# Fitting a nanobody to an acidic helix and its neighboring strand

How do you grip a surface that is acidic in one place and greasy right next door? Carboxylates pay a price for giving up water, while nonpolar groups favor burial, and one binder has to accommodate both. That is the problem posed by our target, a DUF2693 domain-containing protein, possibly just one domain of it.

Here is the target: MNHFNQGIFEVNIMEKIDMTYQEIVDTLREGVVNLSFTKVKDGAVREMRATLVSDQIPSEKMPKTDSNANLEKNQLAVRVFDLDVQDWRSFRVDSLLTFNAV

And here is our starting nanobody: QVQLQESGGGLVQAGGSLRLSCTVSGRISTVLILGWFRQAAGKGREFVAAMSWKSDRTYHTDSVKGRFTISKDSAKNTMYLQMNSLKPEDTAVYYCAHSNSLFGVGLPEMYDNWGQGTQVTVSS

Structure prediction before any mutation:
């Protein structure tokens, strides 16, 4: 029954790798990321230049508290500053398609 | 730019151990994943192990799991591959590489730059 060959971690290259929520958030807090994700509403792909670096966010748009404090409890979504539209957005972790530090 | 320099290769008898080092310099802030690949004569580069540079998460191919351990020393900007219980089939040129992506950790094409390689030869 349980003889299924688990074998092939080295061929697990076509699947999403096991990213942690903390890796995503820490990278955004250290710099700019080019990322893409599928939107929940219509499934369309959105590309974003995103950051959580305070120096790159206008002071009048800075929230009073950490934008991700409550989201870290269930780790389903990340709230980020979109540098192109100059406003905050969120994306679901399970909707990420690409994530590249800049 | 990110620069990588491997060291620690050599000749060792089967059952022996070696520790490889990969020193990272340059624009380290864009490095999300560091990986080890190997290339045996006449073959393509194959994934060995990788780790997240910003966390302690590690990845190993099945054939080396339990024998090879990947680790880092952040103060020295150095990644290590401790290779124990070496077998003749581990003979290869070993390369370190870095990636700015959290996807495709076992895919050579997802890595941005590569070191020059270090030869590991395991004799019977």
């Amino acid at each position: 029954m349980n003889h299924f060959n688990q074998g092939i971690f080295e061929v697990n290259i076509m699947e999403k790798i096991d990213m942690t929520y903390q890796e995503i958030v820490d990278t955004l807090r250290e710099g700019v990321v080019n990322l893409s994700f599928t939107k929940v509403k219509d499934g369309a792909v959105r590309e974003m230049r995103a950051t959580l670096v305070s120096d790159q966010i206008p002071s009048e748009k800075m929230p009073k508290t950490d934008s991700n404090a409550n989201l870290e409890k269930n780790q389903l979504a990340v709230r980020v500053f979109d540098l192109d539209v100059q406003d905050w957005r969120s994306f679901r972790v399970d909707s990420l398609l690409t994530f590249n530090a800049v | 730019q990110v620069q990588l320099q491997e060291s620690g290769g050599g000749l060792v008898q089967a059952g022996g151990s070696l520790r490889l080092s990969c020193t990272v310099s340059g624009r380290i802030s864009t490095v999300l994943i560091l990986g080890w690949f190997r290339q045996a004569a006449g073959k393509g580069r194959e994934f060995v192990a990788a780790m997240s540079w910003k966390s302690d998460r590690t990845y190993h191919t099945d054939s080396v799991k339990g024998r090879f351990t990947i680790s880092k020393d952040s103060a020295k900007n150095t990644m290590y591959l401790q290779m124990n219980s070496l077998k003749p089939e581990d003979t290869a040129v070993y390369y370190c590489a870095h990636s700015n992506s959290l996807f495709g950790v076992g895919l050579p094409e997802m890595y941005d730059n590569w070191g020059q390689g270090t030869q590991v030869t395991v004799s019977s």

We number sequentially along each chain, without an antibody scheme. On the target, a helix presents Glu23, Asp26, Thr27 and Glu30, a loop carries Ile17, Asp18 and Met19, and a strand runs from Leu97 to Ala101. The nanobody meets these with its three binding loops, CDR1, CDR2 and CDR3.

Every structure and change in binding we discuss is computed, and none is measured. Each mutant is made from the best design so far and compared with it.

## Threonine in place of Leu32

On this prediction, threonine in place of Leu32 would weaken binding. The leucine, in CDR1, rests against the target's Thr27, Phe99 and Ala101, spanning helix and strand. The mutant has no reliable pose, so we can only infer that a shorter, more polar side chain fills this spot poorly.

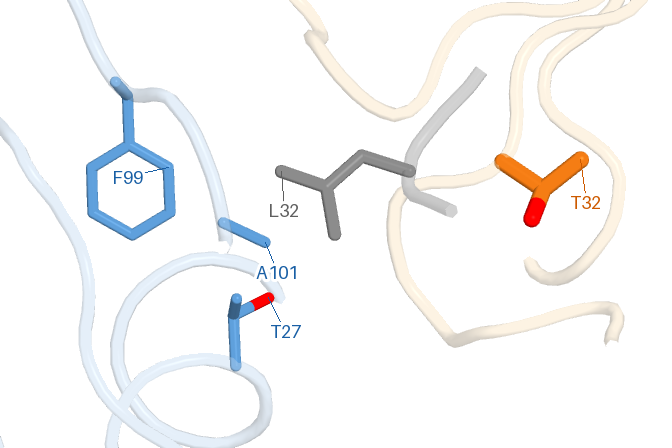
Threonine (new, orange) in place of Leu32 (old, gray), with the target's Thr27, Phe99 and Ala101 in blue. Each close-up shows one of several predicted models, with close polar atoms joined by dashes; some don't hold up in repeat predictions, and the text doesn't count them.

## Phenylalanine in place of Leu32, lysine in place of Ser101

With phenylalanine at 32 and lysine at 101, the binder is predicted to hold the target less firmly. Ser101, in CDR3, only grazes the target's Phe99 and Asn100. Again the pose is uncertain. The ring may be too bulky for leucine's niche, but the lysine could also be responsible.

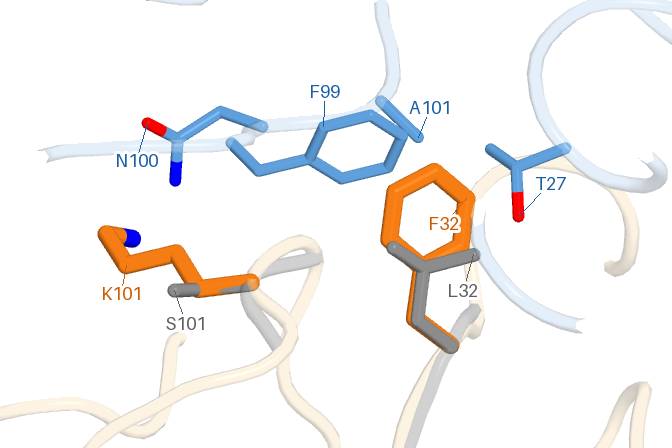
Phenylalanine at 32 and lysine at 101, laid onto the earlier pose, with target Thr27, Phe99, Asn100 and Ala101.

## Arginine in place of Ser52

The mutant with arginine in place of Ser52 shows greatly improved binding in the prediction. This CDR2 serine hydrogen-bonds to the target's Glu23. Arginine makes that a salt bridge and also reaches the backbone of target Glu15, so charge and length probably both help.

The pose shifts: the binder's Tyr59 gains a hydrogen bond to target Asp18, while its Ser55 lets go of Glu23. We carry Arg52 forward.

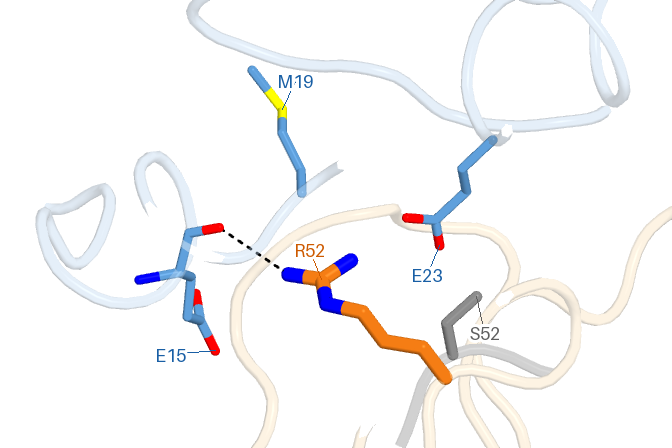
Arginine in place of Ser52, with target Glu15, Met19 and Glu23.

## Serine in place of Thr30

Owing to serine in place of Thr30, the modelled complex weakens. The CDR1 threonine packs against the target's Ala101 and Val102, which serine, a methyl group smaller, hardly reaches. The pose also moves, and the binder's Tyr59 loses target Asp18. That little methyl may help seat the nanobody.

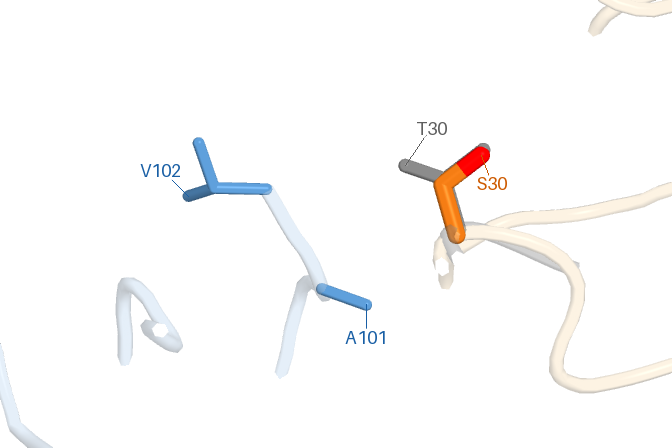
Serine in place of Thr30, with the old binder laid onto the new pose beside target Ala101 and Val102.

## Serine in place of Met110

Serine in place of Met110 would, on this prediction, make little difference to binding. Neither side chain keeps a lasting contact with the target from this CDR3 position, so we retain methionine.

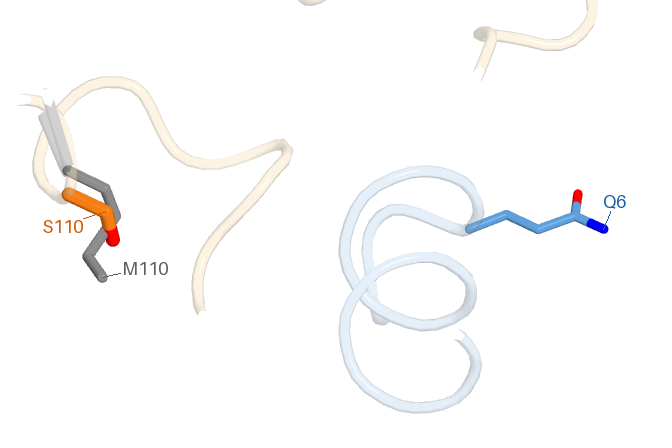
Serine in place of Met110, with target Gln6.

## Arginine in place of Trp53, glycine in place of Leu102

With arginine at 53 and glycine at 102, the binder is expected to hold on more firmly. Trp53, in CDR2, has no settled partner, whereas arginine forms a salt bridge with target Glu30. In CDR3, glycine gives up leucine's packing against target Met19, Glu23 and Phe99, but keeps the backbone hydrogen bond to Phe99.

In the shifted pose, the binder's Arg52 trades the target's Glu15 backbone for a salt bridge with Asp18. We cannot divide the credit between the mutations, and both go forward.

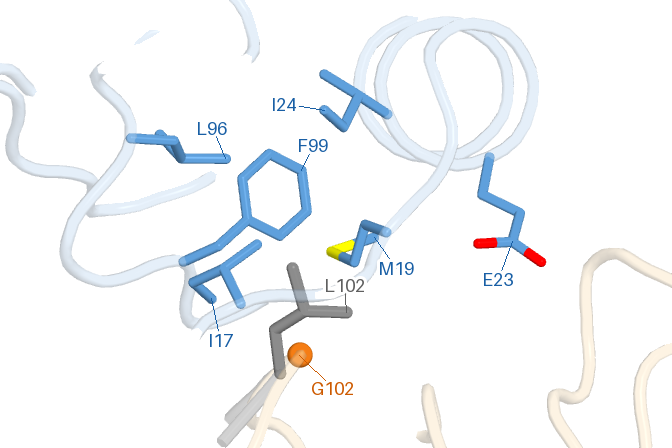
Glycine in place of Leu102, with target residues including Met19, Glu23 and Phe99.

## Aspartate in place of Ser55

The mutant with aspartate in place of Ser55 shows reduced predicted binding. In the best design so far, this CDR2 serine is again nestled against target Glu23 and hydrogen-bonded to it. Aspartate puts one negative charge beside another, a likely source of repulsion, and some CDR1 packing disappears too.

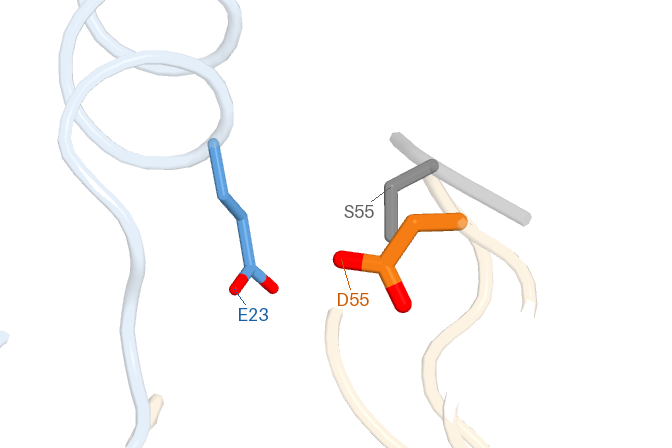
Aspartate in place of Ser55, with target Glu23.

## Tyrosine in place of Gly102

With tyrosine in place of Gly102, the computed complex weakens. The ring reaches target Met19, but the backbone hydrogen bond to target Phe99 is gone. As the pose shifts, the binder's Arg52 and Arg57 each lose a link to target Asp18. The ring seems to cost more than its packing repays.

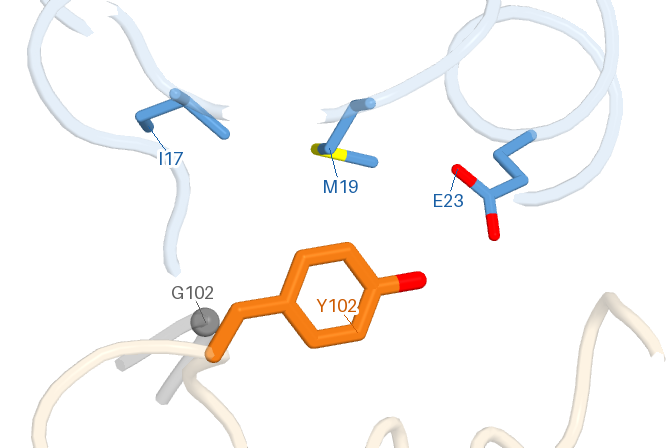
Tyrosine in place of Gly102, with the old binder laid onto the new pose beside target Ile17, Met19 and Glu23.

## Glycine in place of Ser55, arginine in place of Gly106

On this prediction, glycine at 55 and arginine at 106 would make binding weaker. Without its hydroxyl, position 55 loses hold of target Glu23. In CDR3, Gly106 just brushes target Val11, and arginine finds no stable partner. The missing hydrogen bond is the likelier cause, though this pair cannot establish that.

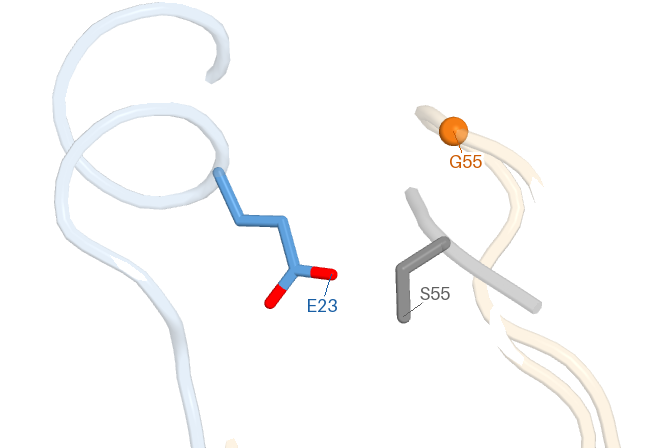
Glycine in place of Ser55, with target Glu23.

## Leucine in place of Lys54

With leucine in place of Lys54, the binder holds the target more firmly in the model. The CDR2 lysine lies against target Asp26 and Glu30, forming a salt bridge with the latter. Leucine surrenders that bridge, keeps the packing and adds target Thr27 as the pose adjusts.

Why give up a charge here? Perhaps the binder's Arg53 already satisfies Glu30, leaving position 54 to cover the helix's carbon atoms. We carry Leu54 forward.

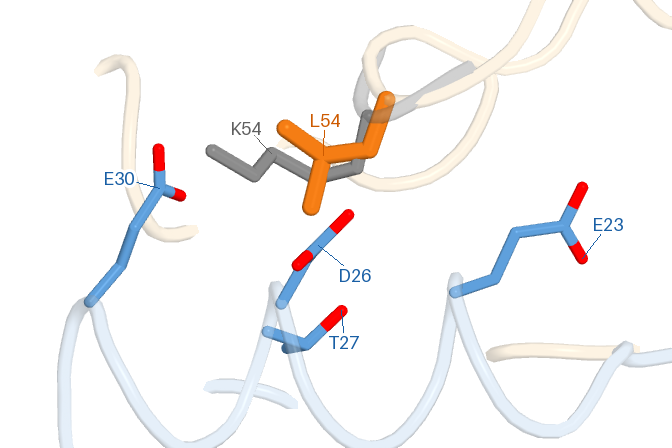
Leucine in place of Lys54, with target Glu23, Asp26, Thr27 and Glu30.

## Isoleucine in place of Asp112

The mutant with isoleucine in place of Asp112 shows essentially unchanged predicted binding. Neither residue engages the target from this part of CDR3, and simply removing a negative charge brings no evident gain. Aspartate stays.

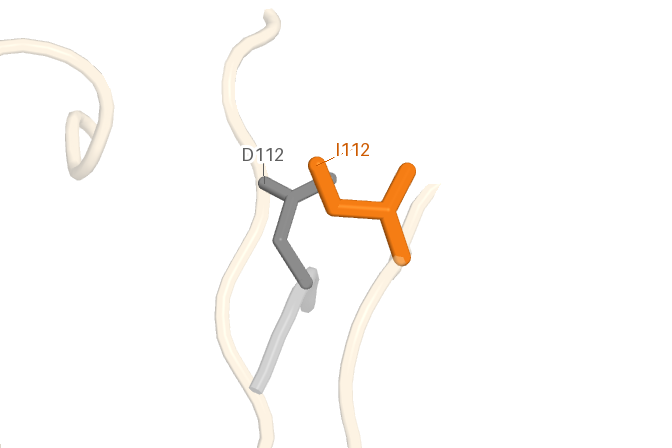
Isoleucine in place of Asp112, with no target residue near enough to draw.

## Lysine in place of Arg57, tryptophan in place of Gly102

Owing to lysine at 57 together with tryptophan at 102, the modelled complex weakens sharply. Arg57, in CDR2, forms salt bridges with target Asp18 and Glu23 and hydrogen-bonds to the Asp18 backbone. Lysine has the same charge but keeps none of this.

Tryptophan packs against target Ile17, Met19 and Glu23 and hydrogen-bonds to Asp18, yet the pose shifts and the backbone bond to target Phe99 is lost. Either mutation could account for the drop.

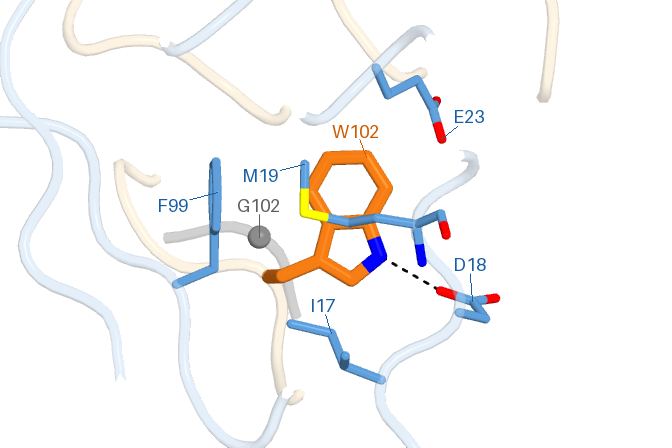
Tryptophan in place of Gly102, with target Ile17, Asp18, Met19, Glu23 and Phe99.

## Phenylalanine in place of Gly102

Phenylalanine in place of Gly102 would weaken binding, according to the prediction. Like tyrosine, it touches target Met19 and loses the backbone bond to target Phe99. The pose moves, and the binder's Arg57 slips off target Glu23. Since this ring has no hydroxyl, aromatic bulk looks like the shared problem.

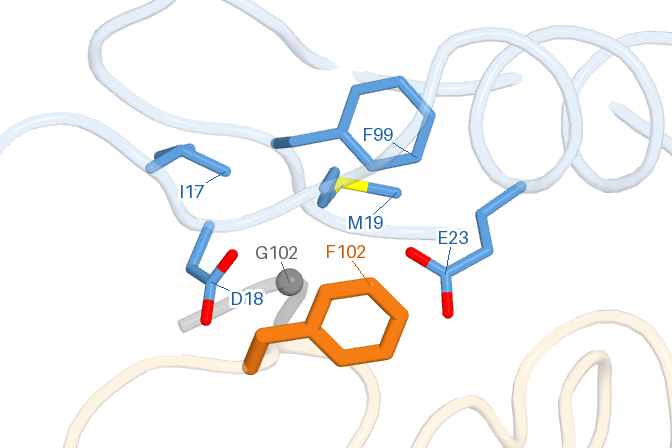
Phenylalanine in place of Gly102, with target Ile17, Asp18, Met19, Glu23 and Phe99.

## Methionine in place of Leu54, aspartate in place of Ser55

With methionine at 54 and aspartate at 55, the binder is predicted to grip less firmly. Methionine still lies along the target helix, exchanging Thr27 for Glu23, while aspartate again replaces a hydrogen bond to Glu23 with a like charge. Aspartate was unfavorable alone, so we learn little about methionine.

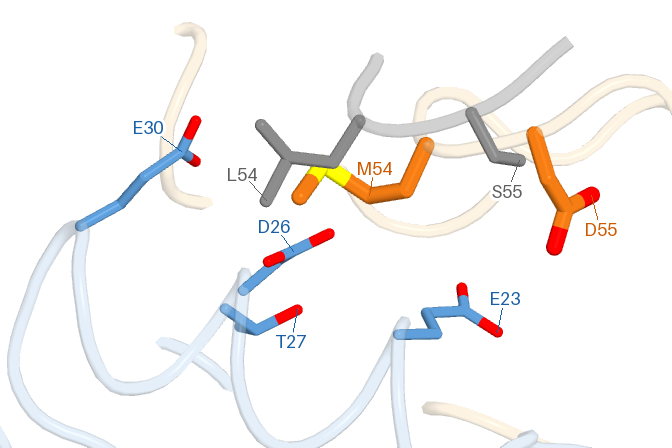
Methionine at 54 and aspartate at 55, with target Glu23, Asp26, Thr27 and Glu30.

## Arginine in place of Gly106

The mutant with arginine in place of Gly106 shows about the same computed binding, and we keep glycine. Neither residue holds a contact here. Although the background now includes Leu54, this suggests that the earlier mutant with Gly55 and Arg106 suffered mainly from losing its serine.

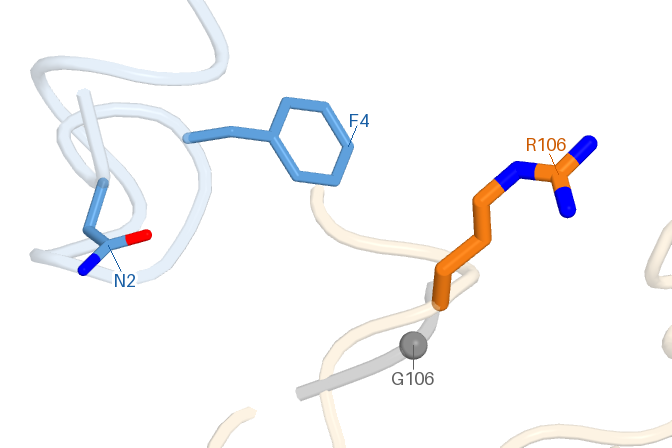
Arginine in place of Gly106, with target Asn2 and Phe4.

## Arginine in place of Ser29

With arginine in place of Ser29, the predicted complex stays about as stable as before. Both side chains merely skim the target's Glu30 and Ala101 from CDR1. A nearby acid evidently does not guarantee a salt bridge, and serine stays.

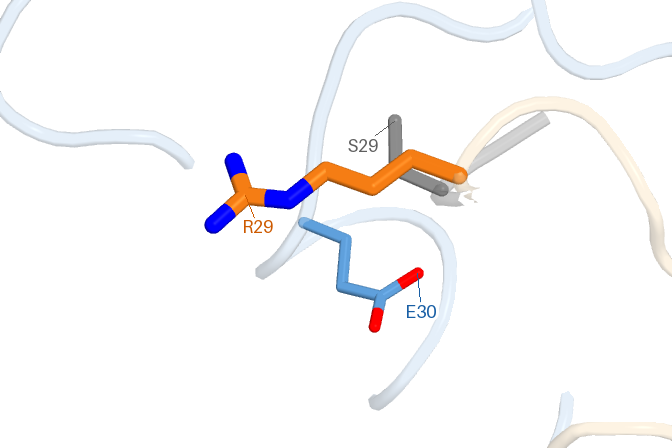
Arginine in place of Ser29, with target Glu30.

## Tyrosine in place of Val105

On this prediction, tyrosine in place of Val105 would leave binding much the same. This CDR3 valine touched target Ile17 in the starting design but no longer has a consistent partner. Tyrosine only grazes target Asp18, apparently too lightly to matter, so we keep valine.

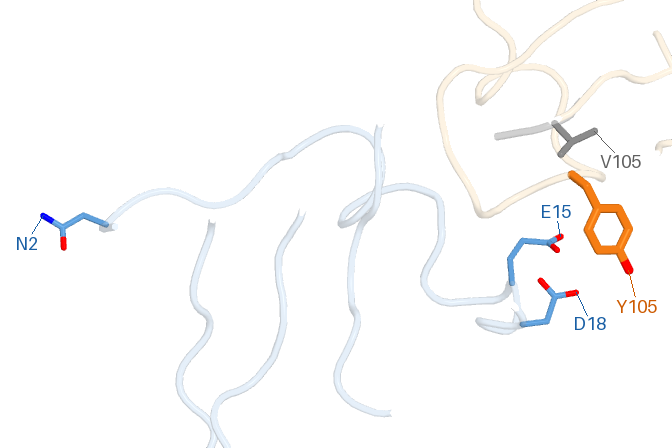
Tyrosine in place of Val105, with target Asn2, Glu15 and Asp18.

## Glutamate in place of Arg57, alanine in place of Gly106

With glutamate at 57 and alanine at 106, the modelled binder holds the target less firmly. Glutamate loses all of arginine's links to target Asp18 and Glu23, and in the shifted pose the binder's Ser55 also leaves Glu23. Position 106 makes no lasting contact either way and tolerated arginine, so the charge reversal is the probable cause.

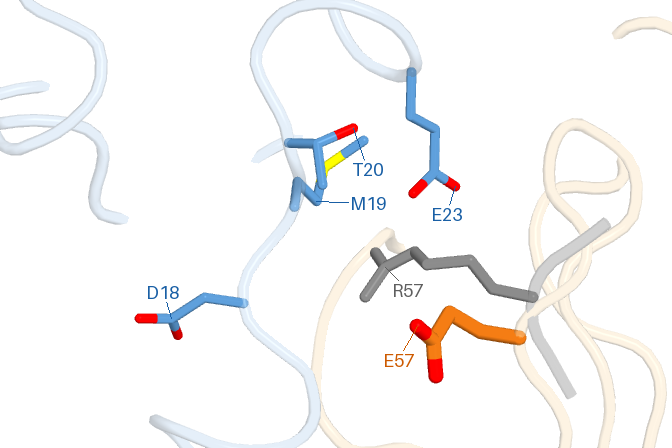
Glutamate in place of Arg57, with target Asp18, Met19, Thr20 and Glu23.

## What this target wants

The best design overall carries Arg52, Arg53, Leu54 and Gly102. It is predicted to bind far better than the starting nanobody, with a confidently modelled interface.

Here is its sequence: QVQLQESGGGLVQAGGSLRLSCTVSGRISTVLILGWFRQAAGKGREFVAAMRRLSDRTYHTDSVKGRFTISKDSAKNTMYLQMNSLKPEDTAVYYCAHSNSGFGVGLPEMYDNWGQGTQVTVSS

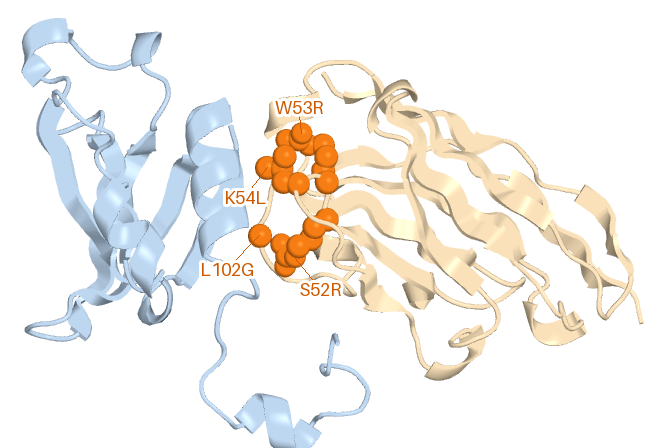
The whole final complex, with the target pale blue, the binder pale orange and the side chains that differ from the start as orange spheres.

At the acidic patch, the predictions favor well-placed arginines in CDR2. Arg52 and Arg57 each span the target's Asp18 and Glu23, and Arg53 meets its Glu30. Hydroxyls complete the network, with the binder's Ser55 bonding to Glu23 and its Tyr59 to Asp18. Position 54 does better with leucine than lysine, lying across target Asp26, Thr27 and Glu30.

Toward the strand, they favor modest side chains and backbone pairing. The binder's Leu32 covers target Thr27, Phe99 and Ala101, and its Thr30 rests on Val102. In CDR3, Asn100 and Gly102 pair with the backbones of target Ala101 and Phe99, while the binder's Phe103 lies against target Ile17 and Thr98. Glycine at 102 was never compared with leucine in isolation, but it fares better than the aromatic rings.

The predictions argue against acids at binder positions 55 and 57, rings at 102, and trimming Thr30 or Leu32. The mutations tried alone at 29, 105, 106, 110 and 112 make little computed difference. What they favor is positive charge where it can actually reach a carboxylate, with snug packing that leaves the backbone free to pair with the strand.